# Side chains against a Gemmata carboxypeptidase regulatory-like domain

The surface this binder covers has two main parts. One is a patch of beta strands, where isoleucine, valine and threonine side chains lie close to a pair of arginines. The other is a stretch rich in proline and glycine, mostly loop, that carries a tyrosine. Both belong to a carboxypeptidase regulatory-like domain-containing protein from Gemmata.

Target sequence: MRGAAVLTLVCVLLSGCGSSEPKKYPVTGTVQYRGEPLKAGTITFRSPDRAHIAVGTIAEGRYNIPAVSGLPAGQYQVTVCSPDPKAPARPADEGPGDYSNPAKEYLPAKYNTRTELSAEIKAGAGNEISFDLK

Starting minibinder, 74 residues: SKEEEENERILREIYEELLRRVIKVRKKGGKEKDKEKVYELMQKYIAKYGKKFSDDELSTMEKMFASFVFLLNQ

Computed backbone of the complex, before any changes:
């Protein structure tokens, strides 16, 4: 009879020892604006409950979010931001500047502050999420 | 308001800590293992503040993160 109690304890430990954090998947893709690769910018993914947020850097129309900073499967609101392509590059060692008053956004508000973009991340698949912004 | 003032202080503290970490990673040669620690720190801030912050405060933090991701990959 005591062997059944030991098996029950092991089952409870296995149930309690499992990570409750969902698996995160990498996300890659391309971004074009008016038929041209977006030279530089940022892409963000935000879950509706705000529990999962990923950010990526767009360079030459491509971005890559590694799994360590990636997303669980689910539905996400997406934003895309870009500096003016003719503006001077910011020096690497100065940091991001005034975070409370961001630089003027090059892209239309429907891709960022009033985003209409969304994406679904799927488990076990390569998540390639691309946008052709008009 | 007192909540907004507290969250502004929190955002400033997040900015300063991330800046310090990013500078350190770059001084050490920008190794991927060190970048991963910065990404993990960002995930901890999301977990701690994502539901607490207003939409504007969360957007500010997300833009801050994107800027530091950019700096990490320069």
């Amino acid at each position: 009879m005591r062997g059944a109690a030991v098996l029950t304890l092991v089952c409870v430990l296995l149930s309690g020892c499992g990570s409750s954090e969902p698996k995160k998947y990498p996300v890659t893709g391309t971004v074009q604006y008016r038929g041209e690769p977006l030279k530089a910018g940022t892409i963000t993914f935000r879950s509706p409950d705000r529990a999962h947020i990923a950010v990526g850097t767009i360079a030459e129309g491509r971005y890559n979010i590694p799994a360590v900073s990636g997303l669980p499967a689910g539905q996400y609101q997406v934003t895309v931001c870009s500096p003016d392509p003719k503006a001077p590059a910011r020096p690497a060692d100065e940091g991001p500047g005034d975070y409370s008053n961001p630089a003027k956004e090059y892209l239309p508000a429907k891709y960022n502050t009033r985003t209409e973009l969304s994406a679904e991340i799927k488990a076990g698949a390569g998540n390639e999420i691309s946008f052709d912004l008009k | 308001s007192k909540e907004e003032e507290e969250n502004e202080r929190i955002l400033r503290e997040i900015y300063e800590e991330l800046l310090r970490r990013v500078i350190k990673v770059r001084k050490k040669g920008g190794k991927e293992k060190d970048k991963e620690k910065v990404y993990e720190l960002m995930q901890k801030y999301i977990a701690k503040y994502g539901k607490k912050f207003s939409d504007d405060e969360l957007s500010t933090m997300e833009k801050m993160f994107a800027s530091f991701v950019f700096l990490l990959n320069q």

At the start, the binder's helix 1 meets target loop residues P96 and Y99, helix 2 lies against target I53 and nearby loops, and helix 3 spans both parts. Each trial makes one or two swaps in the parent sequence, meaning the best design so far. Nothing was measured at the bench: all structures and effects on binding are a model's predictions.

## Trial 1: S54D+M64V

S54D+M64V leaves predicted binding about the same, and the parent sequence stays. In the binder's loop, aspartate gives up the faint contact S54 has with target R50. On helix 3, valine still reaches target Y99, so that contact does not seem to need methionine's length.

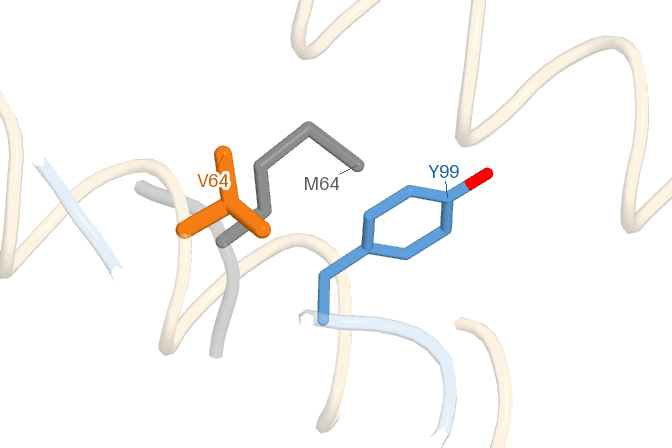
M64V beside target Y99, with the old side chain in gray, the new one in orange and the target residue in blue. Each close-up shows one of several predicted models, with close polar atoms joined by dashes; the description keeps to bonds found in a majority of the models.

## Trial 2: L11V

L11V is expected to make little difference and is not kept. On helix 1, valine rests against target Y99 where leucine only grazes it. A few contacts also appear elsewhere, a reminder that extra contacts need not mean a better design.

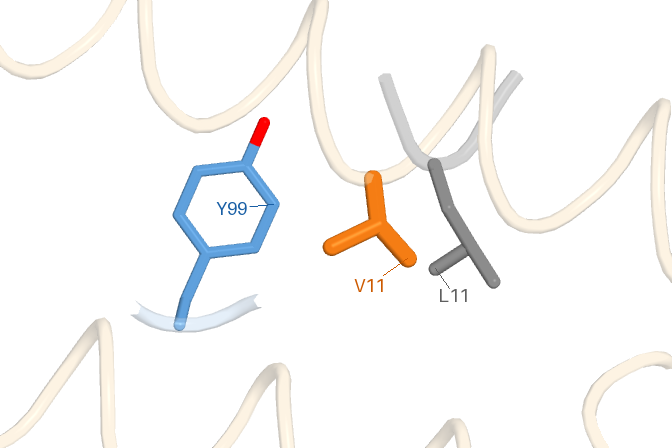
L11V with target Y99.

## Trial 3: Q43N+F68Y

Q43N+F68Y is a predicted gain and becomes the parent sequence. On helix 2, Q43 hydrogen bonds to target K24 and the backbone of I53; the shorter asparagine bonds to the backbone of target V68 instead. On helix 3, either aromatic ring lies against target P96. The redirected amide may suit the site better, but neither swap is tested alone.

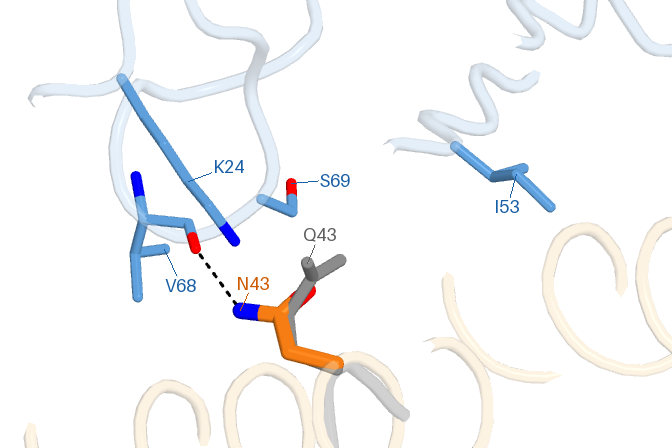
Q43N with target K24, I53, V68 and S69.

## Trial 4: G50K+F65I

With G50K+F65I, the modelled interaction gets much weaker, and the pair is dropped. Lysine on helix 2 keeps glycine's backbone hydrogen bond to target R50 and adds contact with I53. On helix 3, F65 rests on target V55, whereas isoleucine meets T42. The binder shifts, and its Y39 leaves target V68 and S69. Either swap could be responsible.

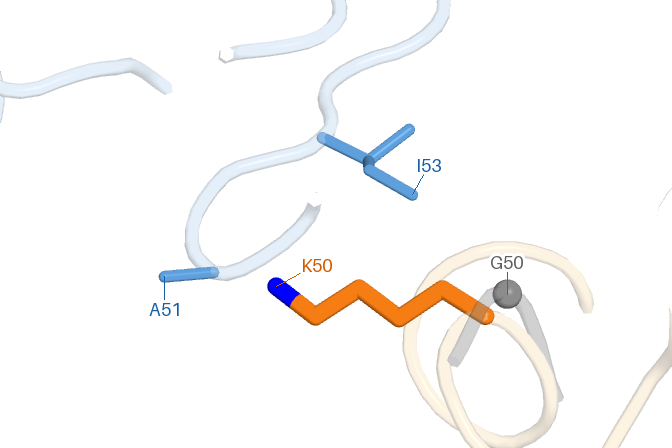
G50K with target A51 and I53, the old binder overlaid on the new pose.

## Trial 5: R12M

Predicted affinity hardly moves with R12M, so arginine stays. This helix 1 position keeps its backbone hydrogen bond with target Y99, and methionine adds some packing against the same residue. The positive charge appears dispensable here.

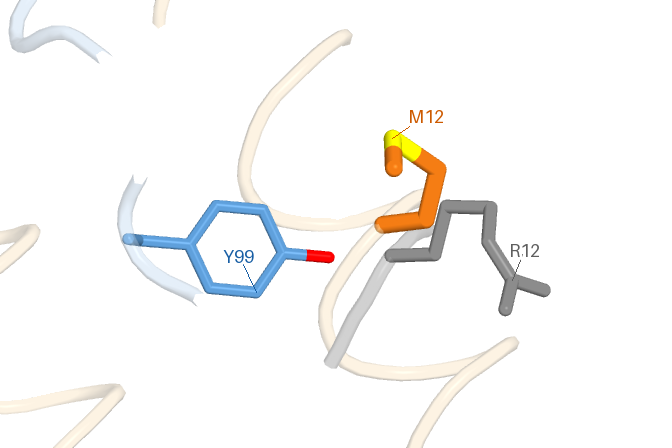
R12M beside target Y99.

## Trial 6: S54M+F65W

S54M+F65W is expected to hurt badly and is set aside. Methionine in the binder's loop only brushes target R50, as serine does, and tryptophan retains phenylalanine's contact with target V55. The larger ring may fit poorly, but the contacts do not explain the loss.

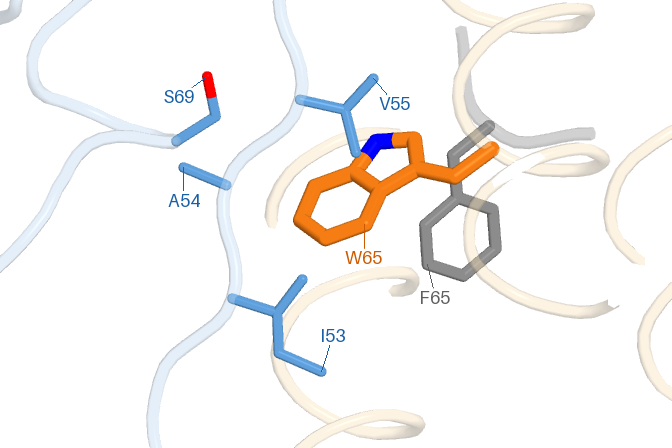
F65W with target I53, A54, V55 and S69.

## Trial 7: R26K

R26K brings no clear predicted change and is not adopted. Arginine on helix 1 just reaches target D93, while lysine has no lasting partner. Despite the opposite charges, such a glancing contact probably contributes little.

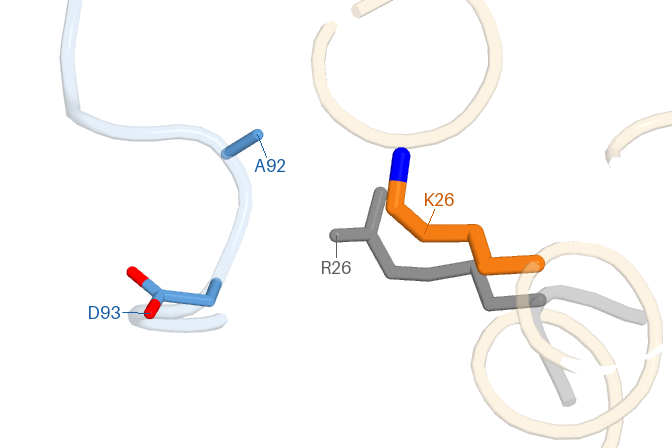
R26K with target A92 and D93.

## Trial 8: R12F

The modelled interaction holds about steady with R12F, leaving the parent sequence in place. Phenylalanine only skims target Y99, and the backbone hydrogen bond disappears. Together with R12M, this suggests that position 12 accepts quite different side chains.

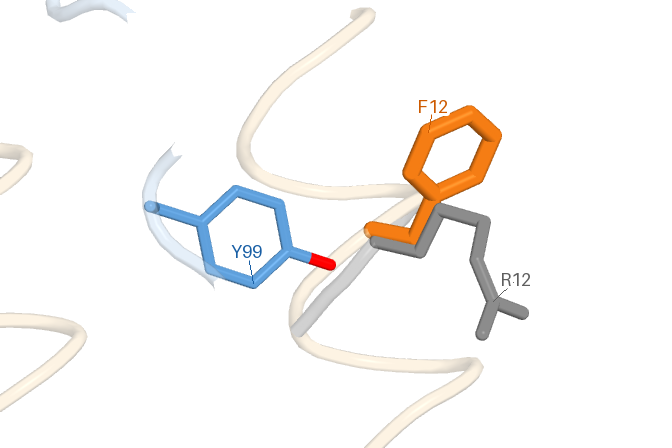
R12F beside target Y99.

## Trial 9: Y15Q+E62H

Y15Q+E62H gives a large predicted loss and is discarded. On helix 1, Y15 lies against target P96 and Y99 and hydrogen bonds to the backbone of G97; glutamine keeps only Y99. On helix 3, E62 contacts target T44, I53 and V55 and forms a salt bridge with R46; histidine keeps only T44. The binder moves, and with both parts of the interface disturbed, the blame cannot be divided.

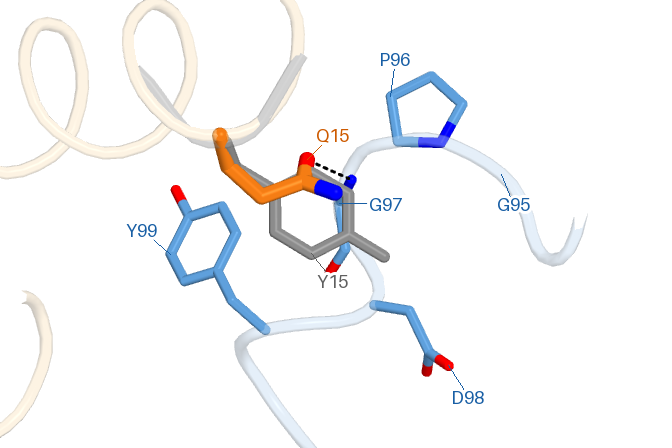
Y15Q with target G95 through Y99, the old binder overlaid on the new pose.

## Trial 10: L58Y+V69L

L58Y+V69L is expected to reduce affinity sharply, so neither helix 3 swap is kept. L58 nestles among target R46, R50 and I53, but tyrosine retains only R46. Position 69 stays at the fringe, near target T57. The binder shifts, and its E62 loses target T44 and I53. Tyrosine may be too bulky for leucine's place, though V69L could contribute.

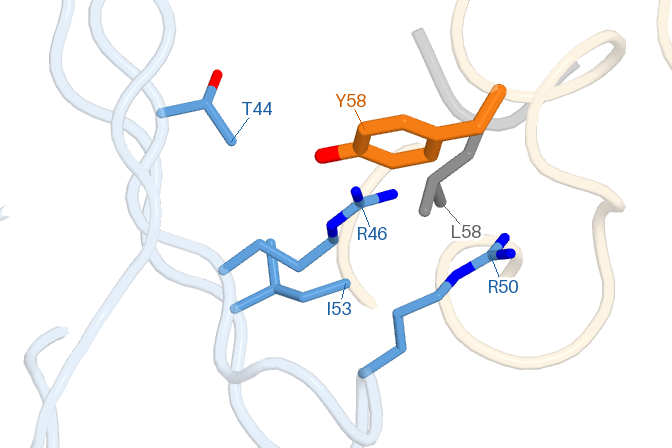
L58Y with target T44, R46, R50 and I53.

## Trial 11: E40D

E40D is a predicted loss, and glutamate remains. Shortening this helix 2 side chain preserves its charge but removes a faint contact with target V68. That hardly explains the result; aspartate's lower preference for helices is one possible cause.

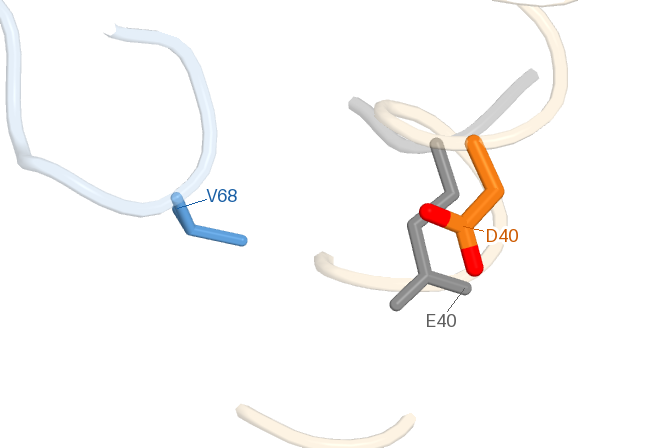
E40D with target V68.

## Trial 12: T60F

T60F is expected to enhance affinity and joins the parent sequence. Threonine on helix 3 contacts only target Y99, while phenylalanine extends across G97, D98 and Y99. A broad, flat ring plausibly suits the exposed backbone and tyrosine of this loop. The neighbours adjust too: binder E57 now meets target Y99, while binder Y15 and M64 let go of it.

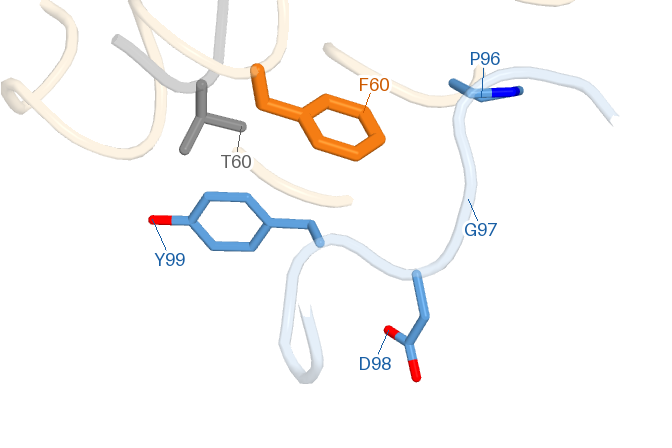
T60F with target P96, G97, D98 and Y99.

## Trial 13: E62L

E62L makes the modelled interaction far weaker and is rejected. Leucine keeps target T44 but loses I53, V55 and the salt bridge with R46, and the binder shifts. Glutamate seems to do two jobs, laying its carbon chain against the strands while its charged tip pairs with arginine. Neither leucine nor the earlier histidine supplies that negative charge.

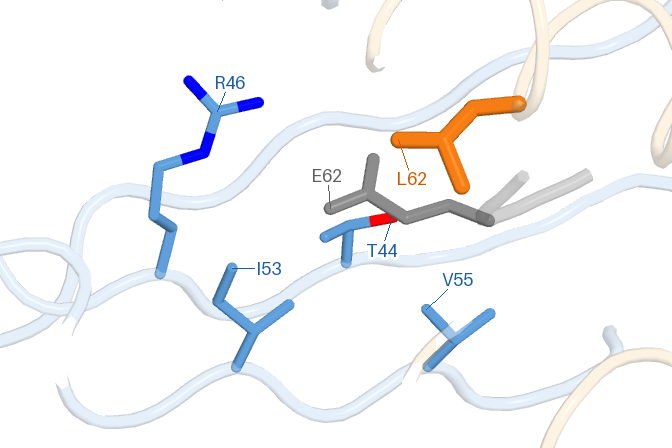
E62L with target T44, R46, I53 and V55.

## Trial 14: I46V

I46V is expected to hurt, so isoleucine stays on helix 2. Valine touches target A51 and H52 as well as the original partner, I53. Elsewhere some contacts form, but binder Y39 loses target P66 and binder Y15 loses target G95. Removing one carbon may change how the helices settle, although the contacts give no clear cause.

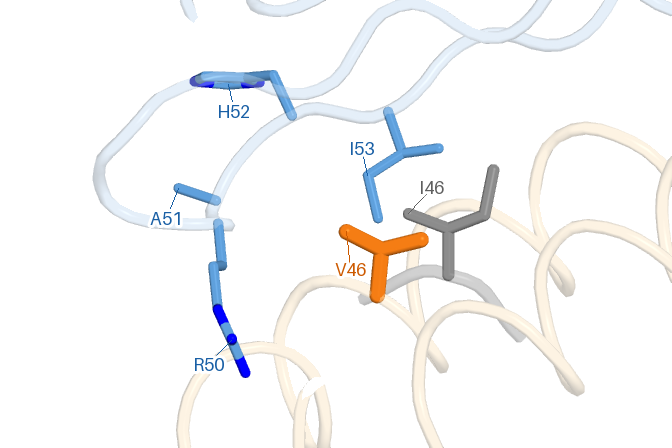
I46V with target R50, A51, H52 and I53.

## Trial 15: E8Q

E8Q is predicted to be roughly neutral and is not carried forward. Glutamate on helix 1 leans on target Y99, whereas glutamine scarcely reaches it, and binder E57 loses that tyrosine too. Neither contact appears essential.

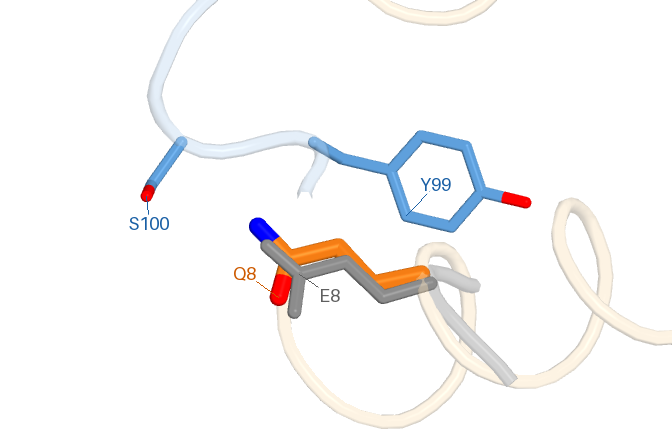
E8Q with target Y99 and S100.

## Trial 16: M64D

With M64D, expected affinity is about unchanged, and the parent sequence stands. Methionine's contact with target P96 gives way to a slight touch on A103, and the binder shifts, trading several contacts. The new ones, including a hydrogen bond from binder N43 to the backbone of target V55, may offset the losses.

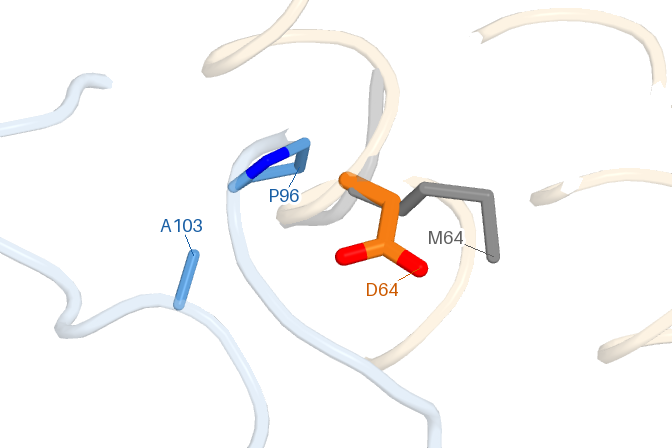
M64D with target P96 and A103, the old binder overlaid on the new pose.

## Trial 17: F65V

F65V produces a large predicted loss and is dropped. Phenylalanine sits against target V55, but valine only grazes T42, and the binder takes up a different pose. This single swap suggests that the ring helps seat helix 3 on the strands. It also makes position 65 a plausible cause of the losses in the pairs containing isoleucine and tryptophan.

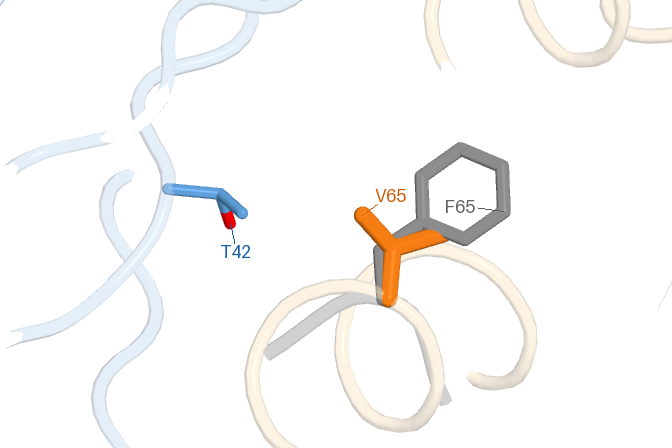
F65V with target T42, the old binder overlaid on the new pose.

## Trial 18: E36L+S67K

The modelled interaction weakens with E36L+S67K, and neither swap is retained. Leucine on helix 2 makes fuller contact with target V68 than glutamate does. On helix 3, the small S67 fits against target P91 and A92, while lysine only brushes T57 and D93. Binder F65 also loses target V55, which may matter, but cannot be traced to one swap.

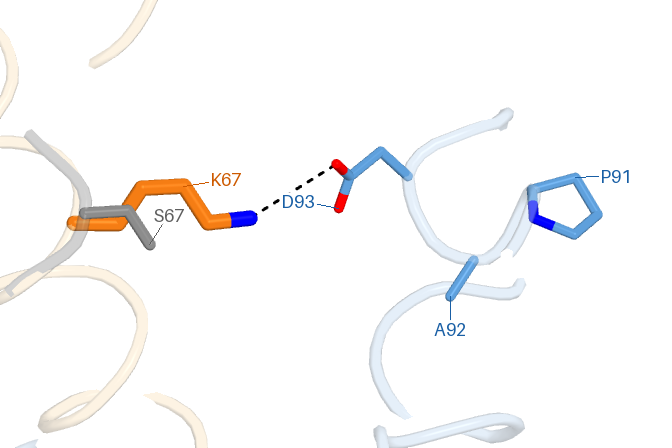
S67K with target P91, A92 and D93.

## Trial 19: F60A+V69N

F60A+V69N comes out about even in predicted binding, so the parent sequence is unchanged. Alanine loses the ring's contacts with target G97, D98 and Y99. Asparagine, replacing a valine that hardly reaches target T57, hydrogen bonds to that residue and to the backbone of target G41 as the binder shifts. These bonds may compensate for the missing ring, though neither swap is isolated.

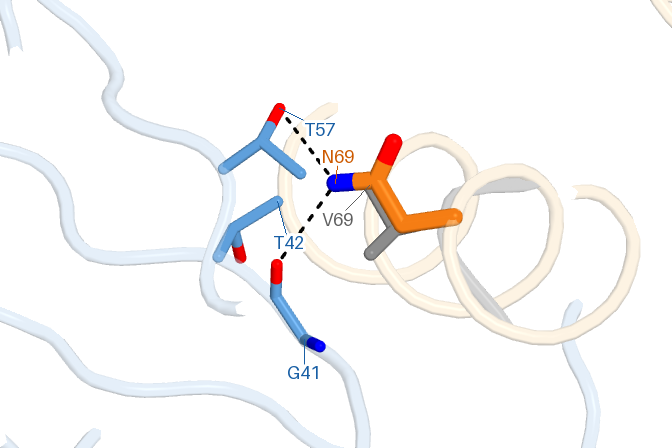
V69N with target G41, T42 and T57, the old binder overlaid on the new pose.

## The resulting design: Q43N+T60F+F68Y

The best design carries the swaps from trials 3 and 12. It is predicted to bind better than the start, and its interface is modelled with confidence.

Final sequence: SKEEEENERILREIYEELLRRVIKVRKKGGKEKDKEKVYELMNKYIAKYGKKFSDDELSFMEKMFASYVFLLNQ

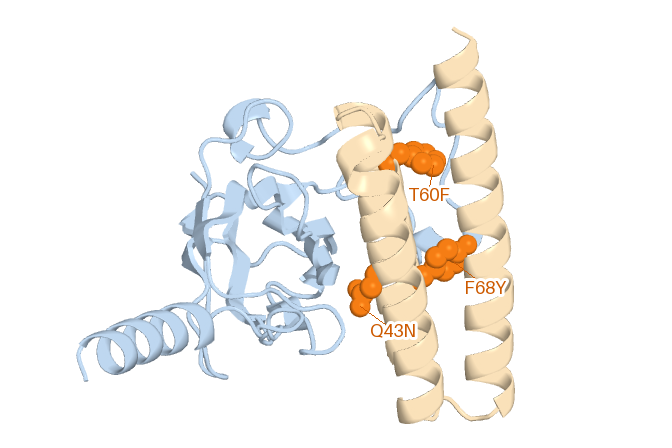
The final complex, with the target in pale blue, the binder in pale orange and the side chains changed by Q43N+T60F+F68Y as orange spheres.

## What this target wants from a binder

On the strands, the predictions favor closely fitted nonpolar side chains beside acidic ones. Binder F65 covers target V55, binder I46 and L58 meet target I53, and binder E62 pairs with target R46. Single swaps support phenylalanine at 65, glutamate at 62 and isoleucine at 46. The case for leucine at 58 rests on a paired swap, and the salt bridge from binder D55 to target R50 is untested.

Along the target's G95 to Y99 loop, the predictions favor an aromatic ring at binder position 60 and, less certainly, tyrosine at 15. Binder N43, which bonds to the backbone of target V68, is supported only together with binder Y68. Binder positions 8, 11, 12, 26 and 64 tolerate the swaps tried.

The changes to avoid, by these predictions, are removing the acid at 62, resizing the ring at 65, shortening the side chains at 40 or 46, and possibly adding bulk at 58 or 67.